User: The target is excinuclease ABC subunit C from Alphaproteobacteria, possibly a single domain of it.

Target sequence: MPYFVYILASRKHGTLYVGVTNDLARRTEQHRSGTATGFTRQHAVHRLVYAEEFDLIDEAIAVEKRLKKWRRSWKIQLIEKANPDWHDLLAP

Starting binder sequence: SFGNLSPEEEAEAVEIAERQLRVAARLLEQLAARGLSRAELRAWIERTLRHFARFAAKSERLARLVERFRDDAMRFLARQR

Folding the sequences together gives this model.
Amino acid sequence: MPYFVYILASRKHGTLYVGVTNDLARRTEQHRSGTATGFTRQHAVHRLVYAEEFDLIDEAIAVEKRLKKWRRSWKIQLIEKANPDWHDLLAP
Amino acid sequence: SFGNLSPEEEAEAVEIAERQLRVAARLLEQLAARGLSRAELRAWIERTLRHFARFAAKSERLARLVERFRDDAMRFLARQR
């Protein structure tokens, strides 16, 4: 079962949220509907702009903790290497 | 412009593209499991391919990776109801 470390954004260069899940589509919908956390609801942080797959939950959690401690500019560089336009990876 | 990547730049771009295309394949499976229609899944695939076009333009290796994702995604779509 794959695990994902992901980054949500309110908009390009907006507020960022880092999380971990095994179901990106379900977790992103929980954030959008406001059932996941107050932070993402309060700040409208719903756009899935980055994700990375891991086979092991312990590895995914370690990466999540590290990313949460990164400078904002480093998170932006990570996003833009893979997704320079900040597209919502789940939107049609 | 195209074709000006050093071998090291291409290797990095391939690593990034492989990871991101794998995530895209998983998202397709998850979106289908959530009940998106064939039309909705096709629209998502086409938008996703437009997103990856920037990688495909950089080298023949990257173009082959994106084309493999396209082929796999279209086969997956053909099996949906």

All structures and binding effects here are model predictions, so experiments might show something different.

The first trial is Q20E. In binder helix 1, Q20 hydrogen-bonds to the backbone of target A51 and rests against A82. Should the variant bind worse than the starting design, our first reference?

Model: Yes, it is predicted to bind far worse, and it cannot be placed confidently on the target. Glutamate lacks the amide that can donate a hydrogen bond to a backbone carbonyl, and probably brings a charge into a sheltered spot. Q20 stays.

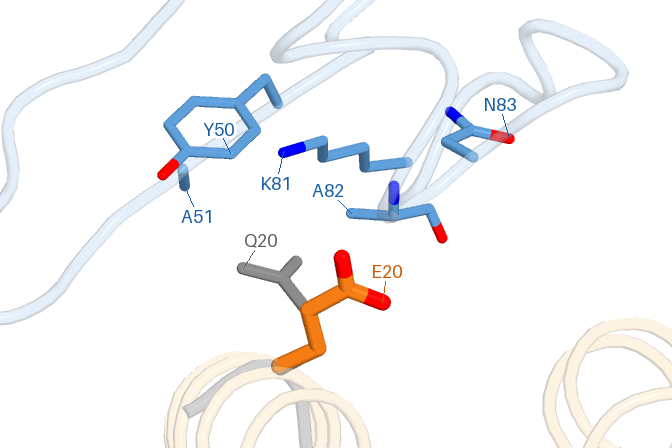
Q20E overlaid on the earlier pose near target Y50, A51 and A82, with the old side chain gray, the new one orange and target residues blue. These views use one predicted model apiece and draw its polar contacts as dashes; only those that persist from model to model count as bonds in the text.

User: In helix 2, F55 only grazes target K81 and A82. Does F55Y improve or worsen binding?

Model: Neither; it looks neutral in the prediction. The new hydroxyl hydrogen-bonds to the backbone of target A82, while binder R54 loses contact with target P84. Gain and loss may cancel, and F55 stays.

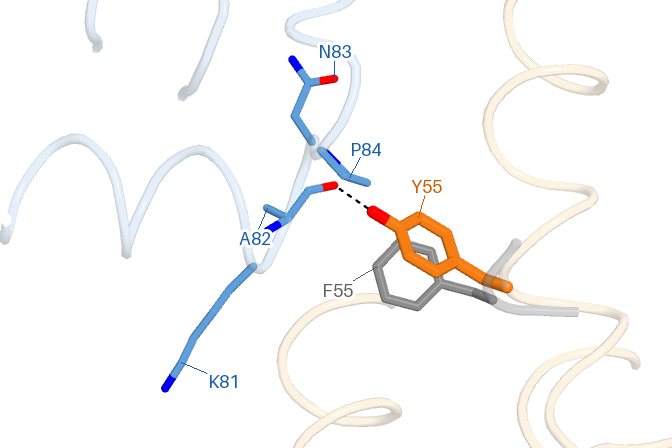
F55Y with target K81, A82, N83 and P84.

User: Describe how L31G/E40Q compares with the reference. L31 in helix 1 lies against target A25 and L90, while E40 in helix 2 makes no lasting contact.

Model: It is expected to bind more weakly and is dropped. Neither new residue holds the target, and binder Q30 loses its hydrogen bond to the backbone of target N22. Glycine removes hydrophobic contact and tends to loosen helices, making it the likelier cause, though the changes are not separated.

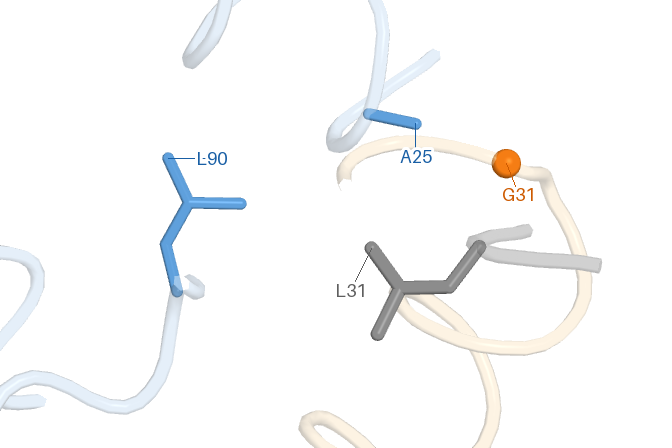
L31G with target A25 and L90.

User: R22 in helix 1 leans on target E53. Should R22E bind worse than the reference?

Model: Yes, the prediction is worse. E22 hardly reaches target E53, and repulsion between the two carboxylates is a plausible reason. R22 remains.

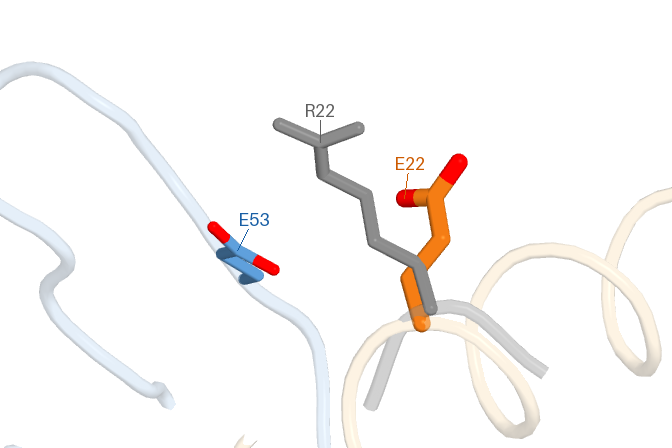
R22E with target E53.

User: R54 in helix 2 touches target P84 and forms a salt bridge with D85. Does R54H improve or worsen binding?

Model: It improves predicted binding and becomes the reference. H54 gives up the salt bridge but keeps P84 and hydrogen-bonds to the backbone of target A82, against which binder F55 now settles too. A compact ring may suit this loop better than a long, flexible arginine.

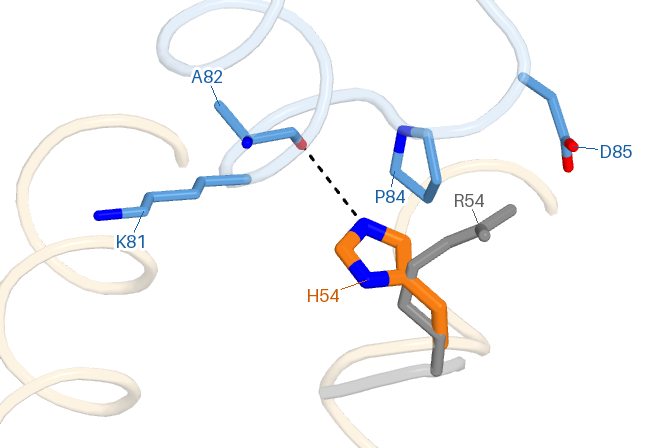
R54H with target A82, P84 and D85.

User: How does R19Y compare? In this reference, R19 of helix 1 lies against target E52.

Model: It is predicted to bind far more weakly and is discarded. Y19 scarcely meets E52. Losing a positive charge beside an acidic residue may matter, but this small contact change does not fully explain the drop.

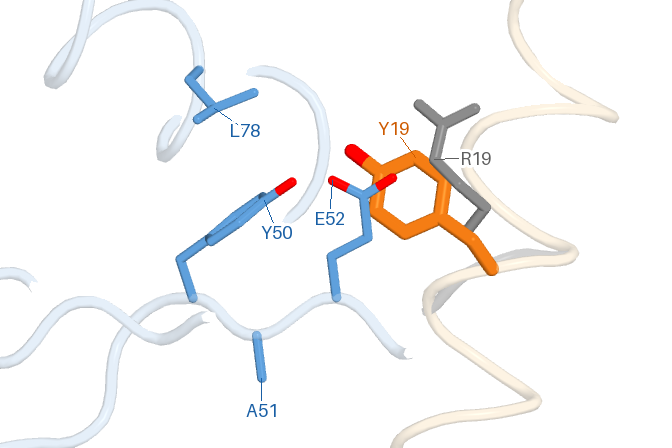
R19Y with target Y50, E52 and L78.

User: I16 in helix 1 sits against target K81 and A82. Should I16W bind worse than the reference?

Model: Yes, far worse by prediction, so I16 stays. Tryptophan keeps both contacts and also reaches target Y50 and L78, but binder R19 loses target E52. The large ring probably crowds the site, and touching more residues need not mean fitting better.

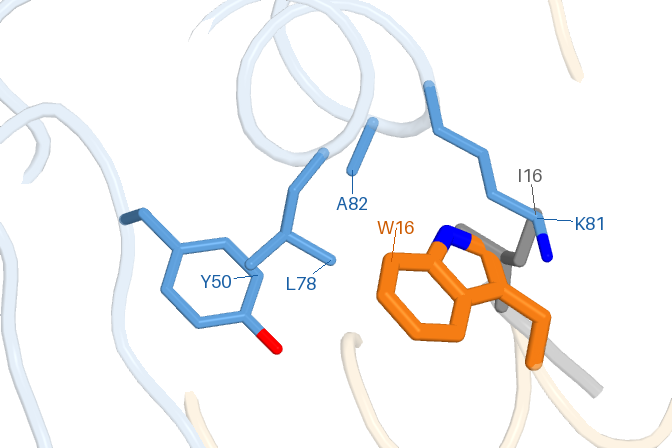
I16W with target Y50, L78, K81 and A82.

User: Does W44F/H51F, both in helix 2, improve or worsen binding? W44 hydrogen-bonds to the backbone of target L89 and touches L90, while H51 contacts and hydrogen-bonds to target H87.

Model: It greatly worsens predicted binding and is not kept. F44 only brushes target L89 and L90, and F51 lies against N83, H87 and L89. Neither ring can make the old hydrogen bonds, and binder R47 and H54 each lose one to the target backbone. That combined loss may be responsible, but neither change can be blamed alone.

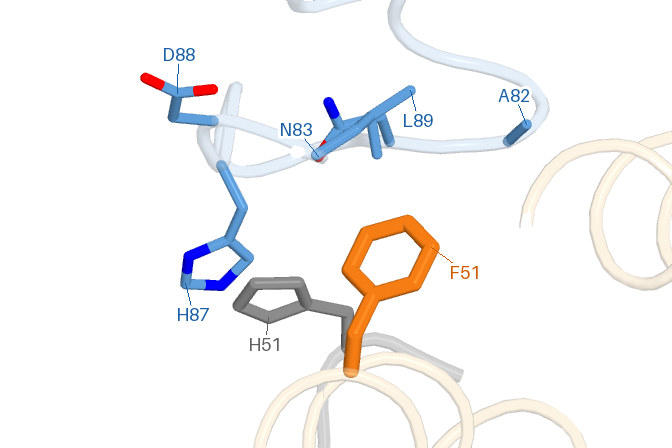
H51F with target N83, H87 and L89.

User: Describe how R22K/R47H compares. R22 still leans on target E53. R47, in helix 2, hydrogen-bonds to the backbone of target D88, A91 and P92, and rests on the last two.

Model: It is modelled to bind more tightly, and both changes enter the reference. K22 adds a salt bridge with target E53. H47 keeps touching target A91 and P92 but trades the backbone bonds for a hydrogen bond to H87, and binder R34 gains a salt bridge with target E29. Better charge pairing or a neater fit at the target's tail could explain the gain; the credit cannot be divided.

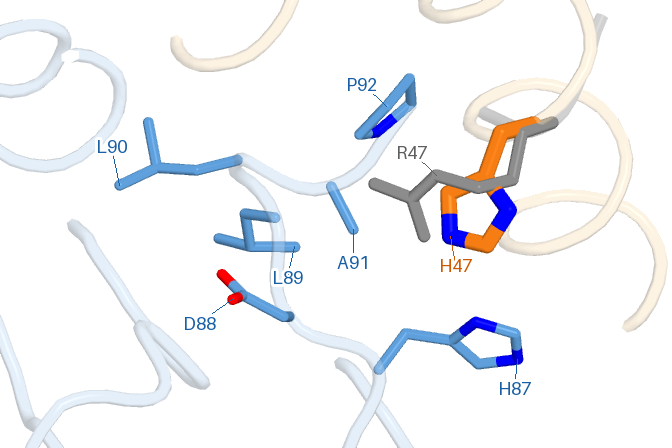
R47H with target H87, D88, A91 and P92.

User: In helix 1, V23 touches target F4, A51 and E52, while R34 touches A25 and forms salt bridges with D23 and E29. Should V23A/R34Y bind worse?

Model: Yes, it is computed to be far worse and is set aside. A23 retains only target E52, and Y34 lies on A25, R26 and E29 without salt bridges. Alanine plausibly leaves a gap over the target's strands, although tyrosine may contribute to the loss.

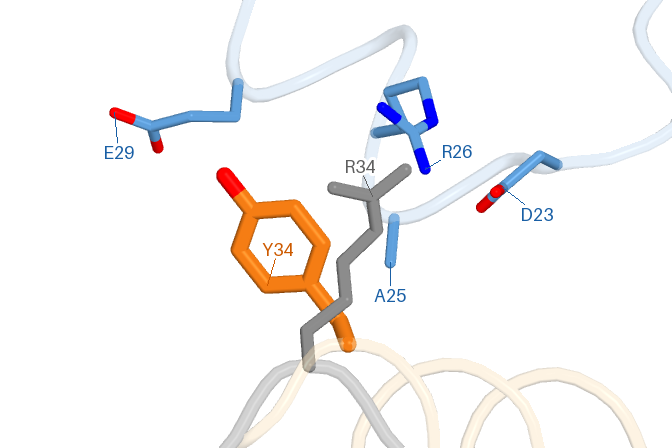
R34Y with target D23, A25, R26 and E29.

User: W44 now hydrogen-bonds to the backbone of target L89 and touches P92. Does W44Q improve or worsen binding?

Model: The prediction improves, making this the reference. Q44 hydrogen-bonds to the backbone of both target L89 and A91, and binder H47 gains a bond to the backbone of target D88. A slim amide seems to match the tail's exposed backbone better than a bulky ring does.

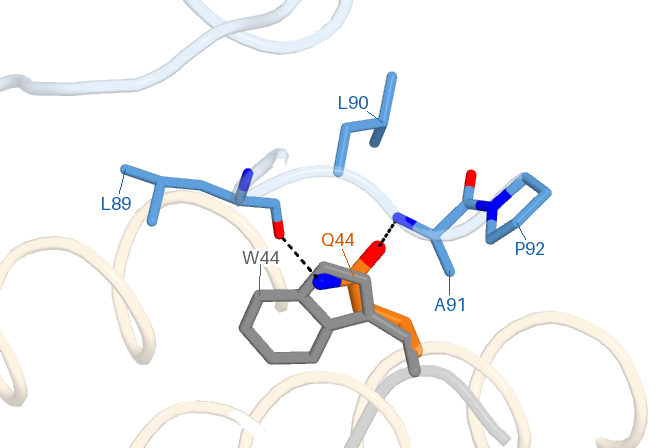
W44Q with target L89, L90, A91 and P92.

User: K22 touches target E53 and forms a salt bridge with it. How does K22L compare with the reference?

Model: It is expected to bind about as well, so K22 stays. Leucine keeps the contact without the charge, while binder R19 picks up a salt bridge with target E52. Considering R22E too, avoiding a negative charge here seems more important than supplying a positive one.

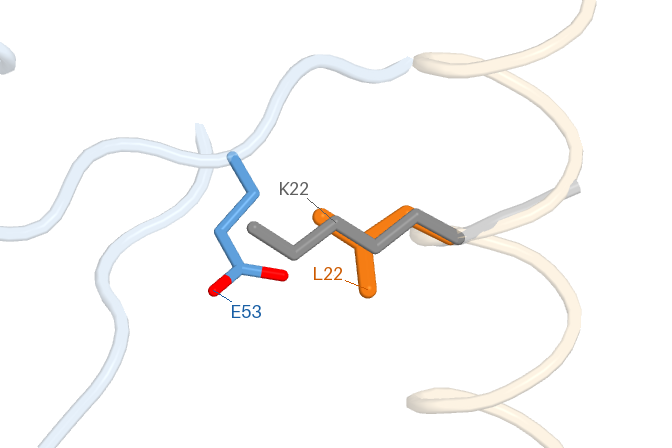
K22L with target E53.

User: R34 now lies against target A25 and R26, close to the positive charge of R26. Should R34M bind worse?

Model: No, the prediction is about the same, and R34 stays. Methionine touches target A25, R26 and E29. It removes the like-charge pairing but also any chance of a salt bridge, which may even out.

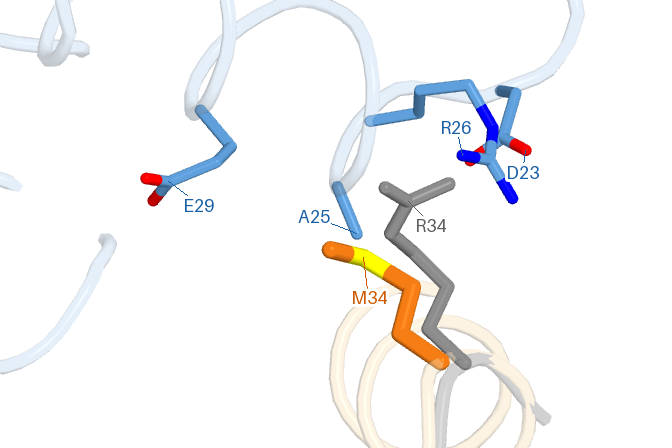
R34M with target A25, R26 and E29.

User: Does H47R/H54Q improve or worsen binding? H47 hydrogen-bonds to the backbone of target D88 and touches A91. H54 bonds to the backbone of target A82 and touches P84.

Model: It worsens predicted binding sharply, so both histidines remain. R47 bonds to the backbone of target A91 and touches A91 and P92, while Q54 bonds to D85 and loses both A82 and P84. Giving up the hold on A82 fits the earlier gain from R54H, but the return of arginine may also cost something.

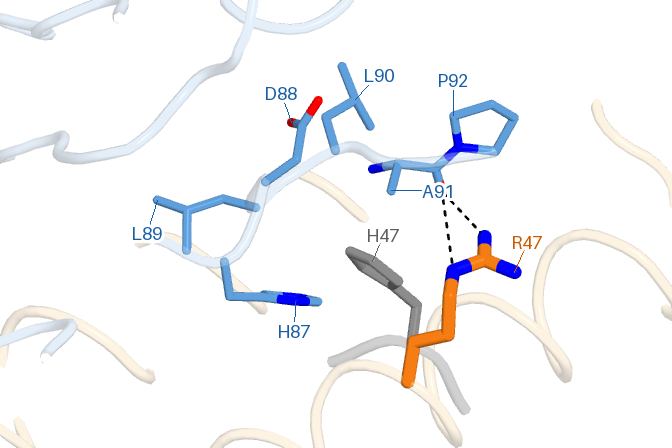
H47R with target D88, A91 and P92.

User: Describe how I16Q compares. I16 still rests against target K81 and A82.

Model: It is predicted to bind more weakly and is dropped. Q16 keeps only A82. Taken with I16W, this suggests that the site prefers a medium-sized hydrophobic side chain, able to cover both A82 and the carbon stem of K81.

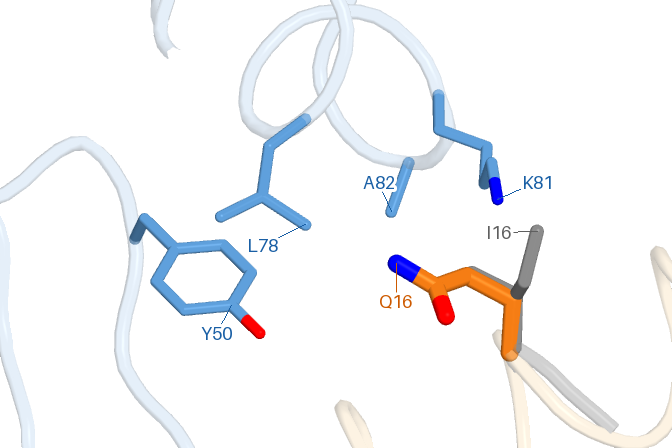
I16Q with target K81 and A82.

User: Should R34H bind worse than the reference, where R34 still meets target A25 and R26?

Model: No, it is modelled as about the same, and R34 is retained. Histidine instead touches target D23 and hydrogen-bonds to it. Different contacts give similar outcomes here, so the position appears tolerant, which points toward V23A as the costlier half of V23A/R34Y.

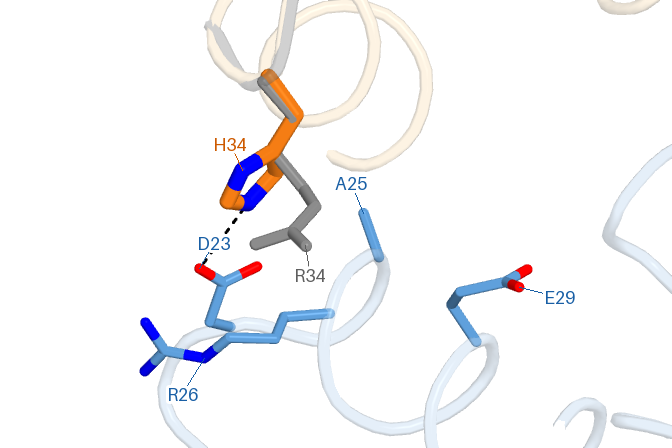
R34H with target D23, A25 and R26.

User: Q44 hydrogen-bonds to the backbone of target L89 and A91, while E60 in helix 3 has no stable target contact. Does Q44W/E60R improve or worsen binding?

Model: It worsens predicted binding and is not kept. W44 bonds to target L89 and touches L90 but loses the A91 bond, and binder H47 loses its bond to target D88. R60 stays off the target. This mirrors W44Q, so position 44 is the likely cause, though a contribution from E60R is possible.

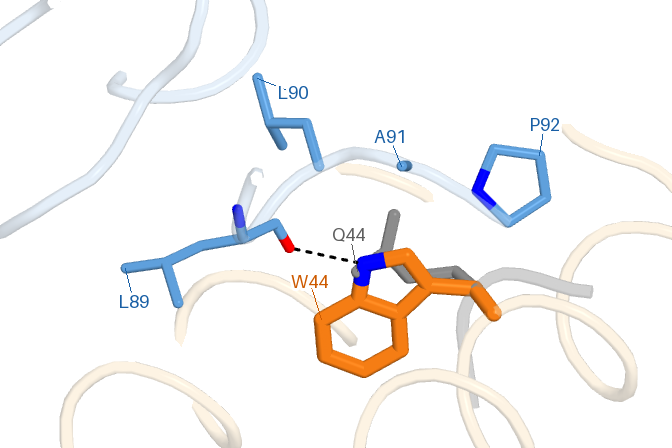
Q44W with target L89, L90, A91 and P92.

User: How does L27A/F55L compare? L27 in helix 1 nestles against target L24, A25 and L90, and F55 touches target A82.

Model: It is expected to bind far more weakly and is discarded. A27 reaches only target L90, L55 makes no lasting contact, and binder L31 also loses L90. Hollowing out the hydrophobic cluster around position 27 is a likely reason, but the two changes are only seen together.

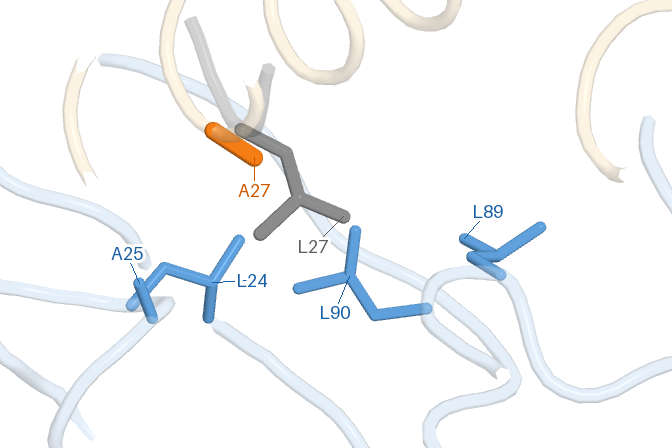
L27A with target L24, A25 and L90.

User: H51 now lies against target N83 and L89. Should H51I bind worse than the reference?

Model: No, about the same by prediction, so H51 stays. Isoleucine touches target H87 and L89, suggesting that nonpolar contact can serve here and a hydrogen-bonding group is optional.

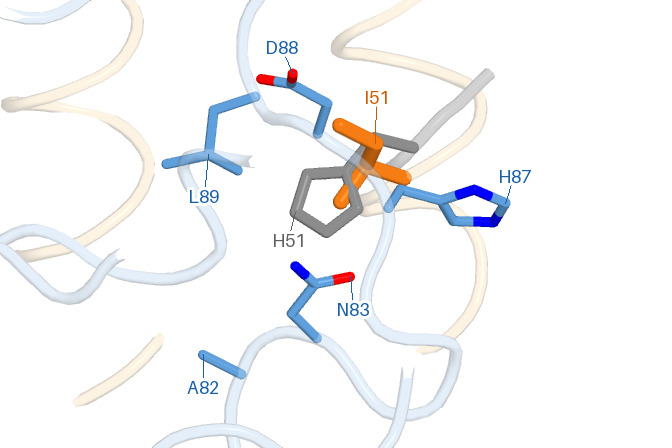
H51I with target N83, H87 and L89.

User: Which design is best overall, and what does this target want from a binder?

Model: The best carries R22K/W44Q/R47H/R54H. It is predicted to bind far better than the starting design, with a confidently modelled interface.

Final binder sequence: SFGNLSPEEEAEAVEIAERQLKVAARLLEQLAARGLSRAELRAQIEHTLRHFAHFAAKSERLARLVERFRDDAMRFLARQR

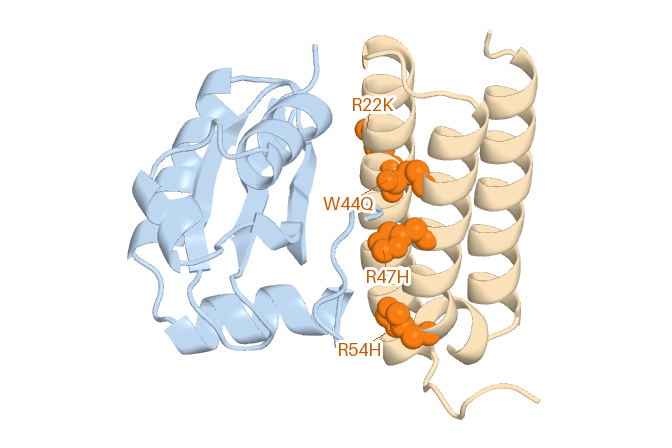
The whole final complex, with the target pale blue, the binder pale orange and side chains that differ from the start as orange spheres.

On helix 1, the predictions favor a medium-sized hydrophobic residue at 16 against target K81 and A82, and glutamine at 20 bonding to the backbone of target A51. They also support keeping V23 over target A51 and E52, and L27 and L31 in the patch formed by target L24, A25 and L90, though that evidence comes from paired changes. Binder E12 and R26 form salt bridges with target K81 and E53, and binder Q30 bonds to the backbone of target N22, L24 and A25, but none of these three is varied.

On helix 2, the predictions favor compact polar side chains that reach the target's loop backbone: glutamine at 44 for L89 and A91, histidine at 54 for A82 and, less certainly, histidine at 47 for D88. There is some freedom elsewhere, with leucine tolerated at binder position 22, methionine or histidine at 34, isoleucine at 51 and tyrosine at 55.

The predictions argue against negative charge at 20 or 22, tryptophan or glutamine at 16, tyrosine at 19, large aromatic rings at 44, and shrinking the hydrophobic side chains along helix 1.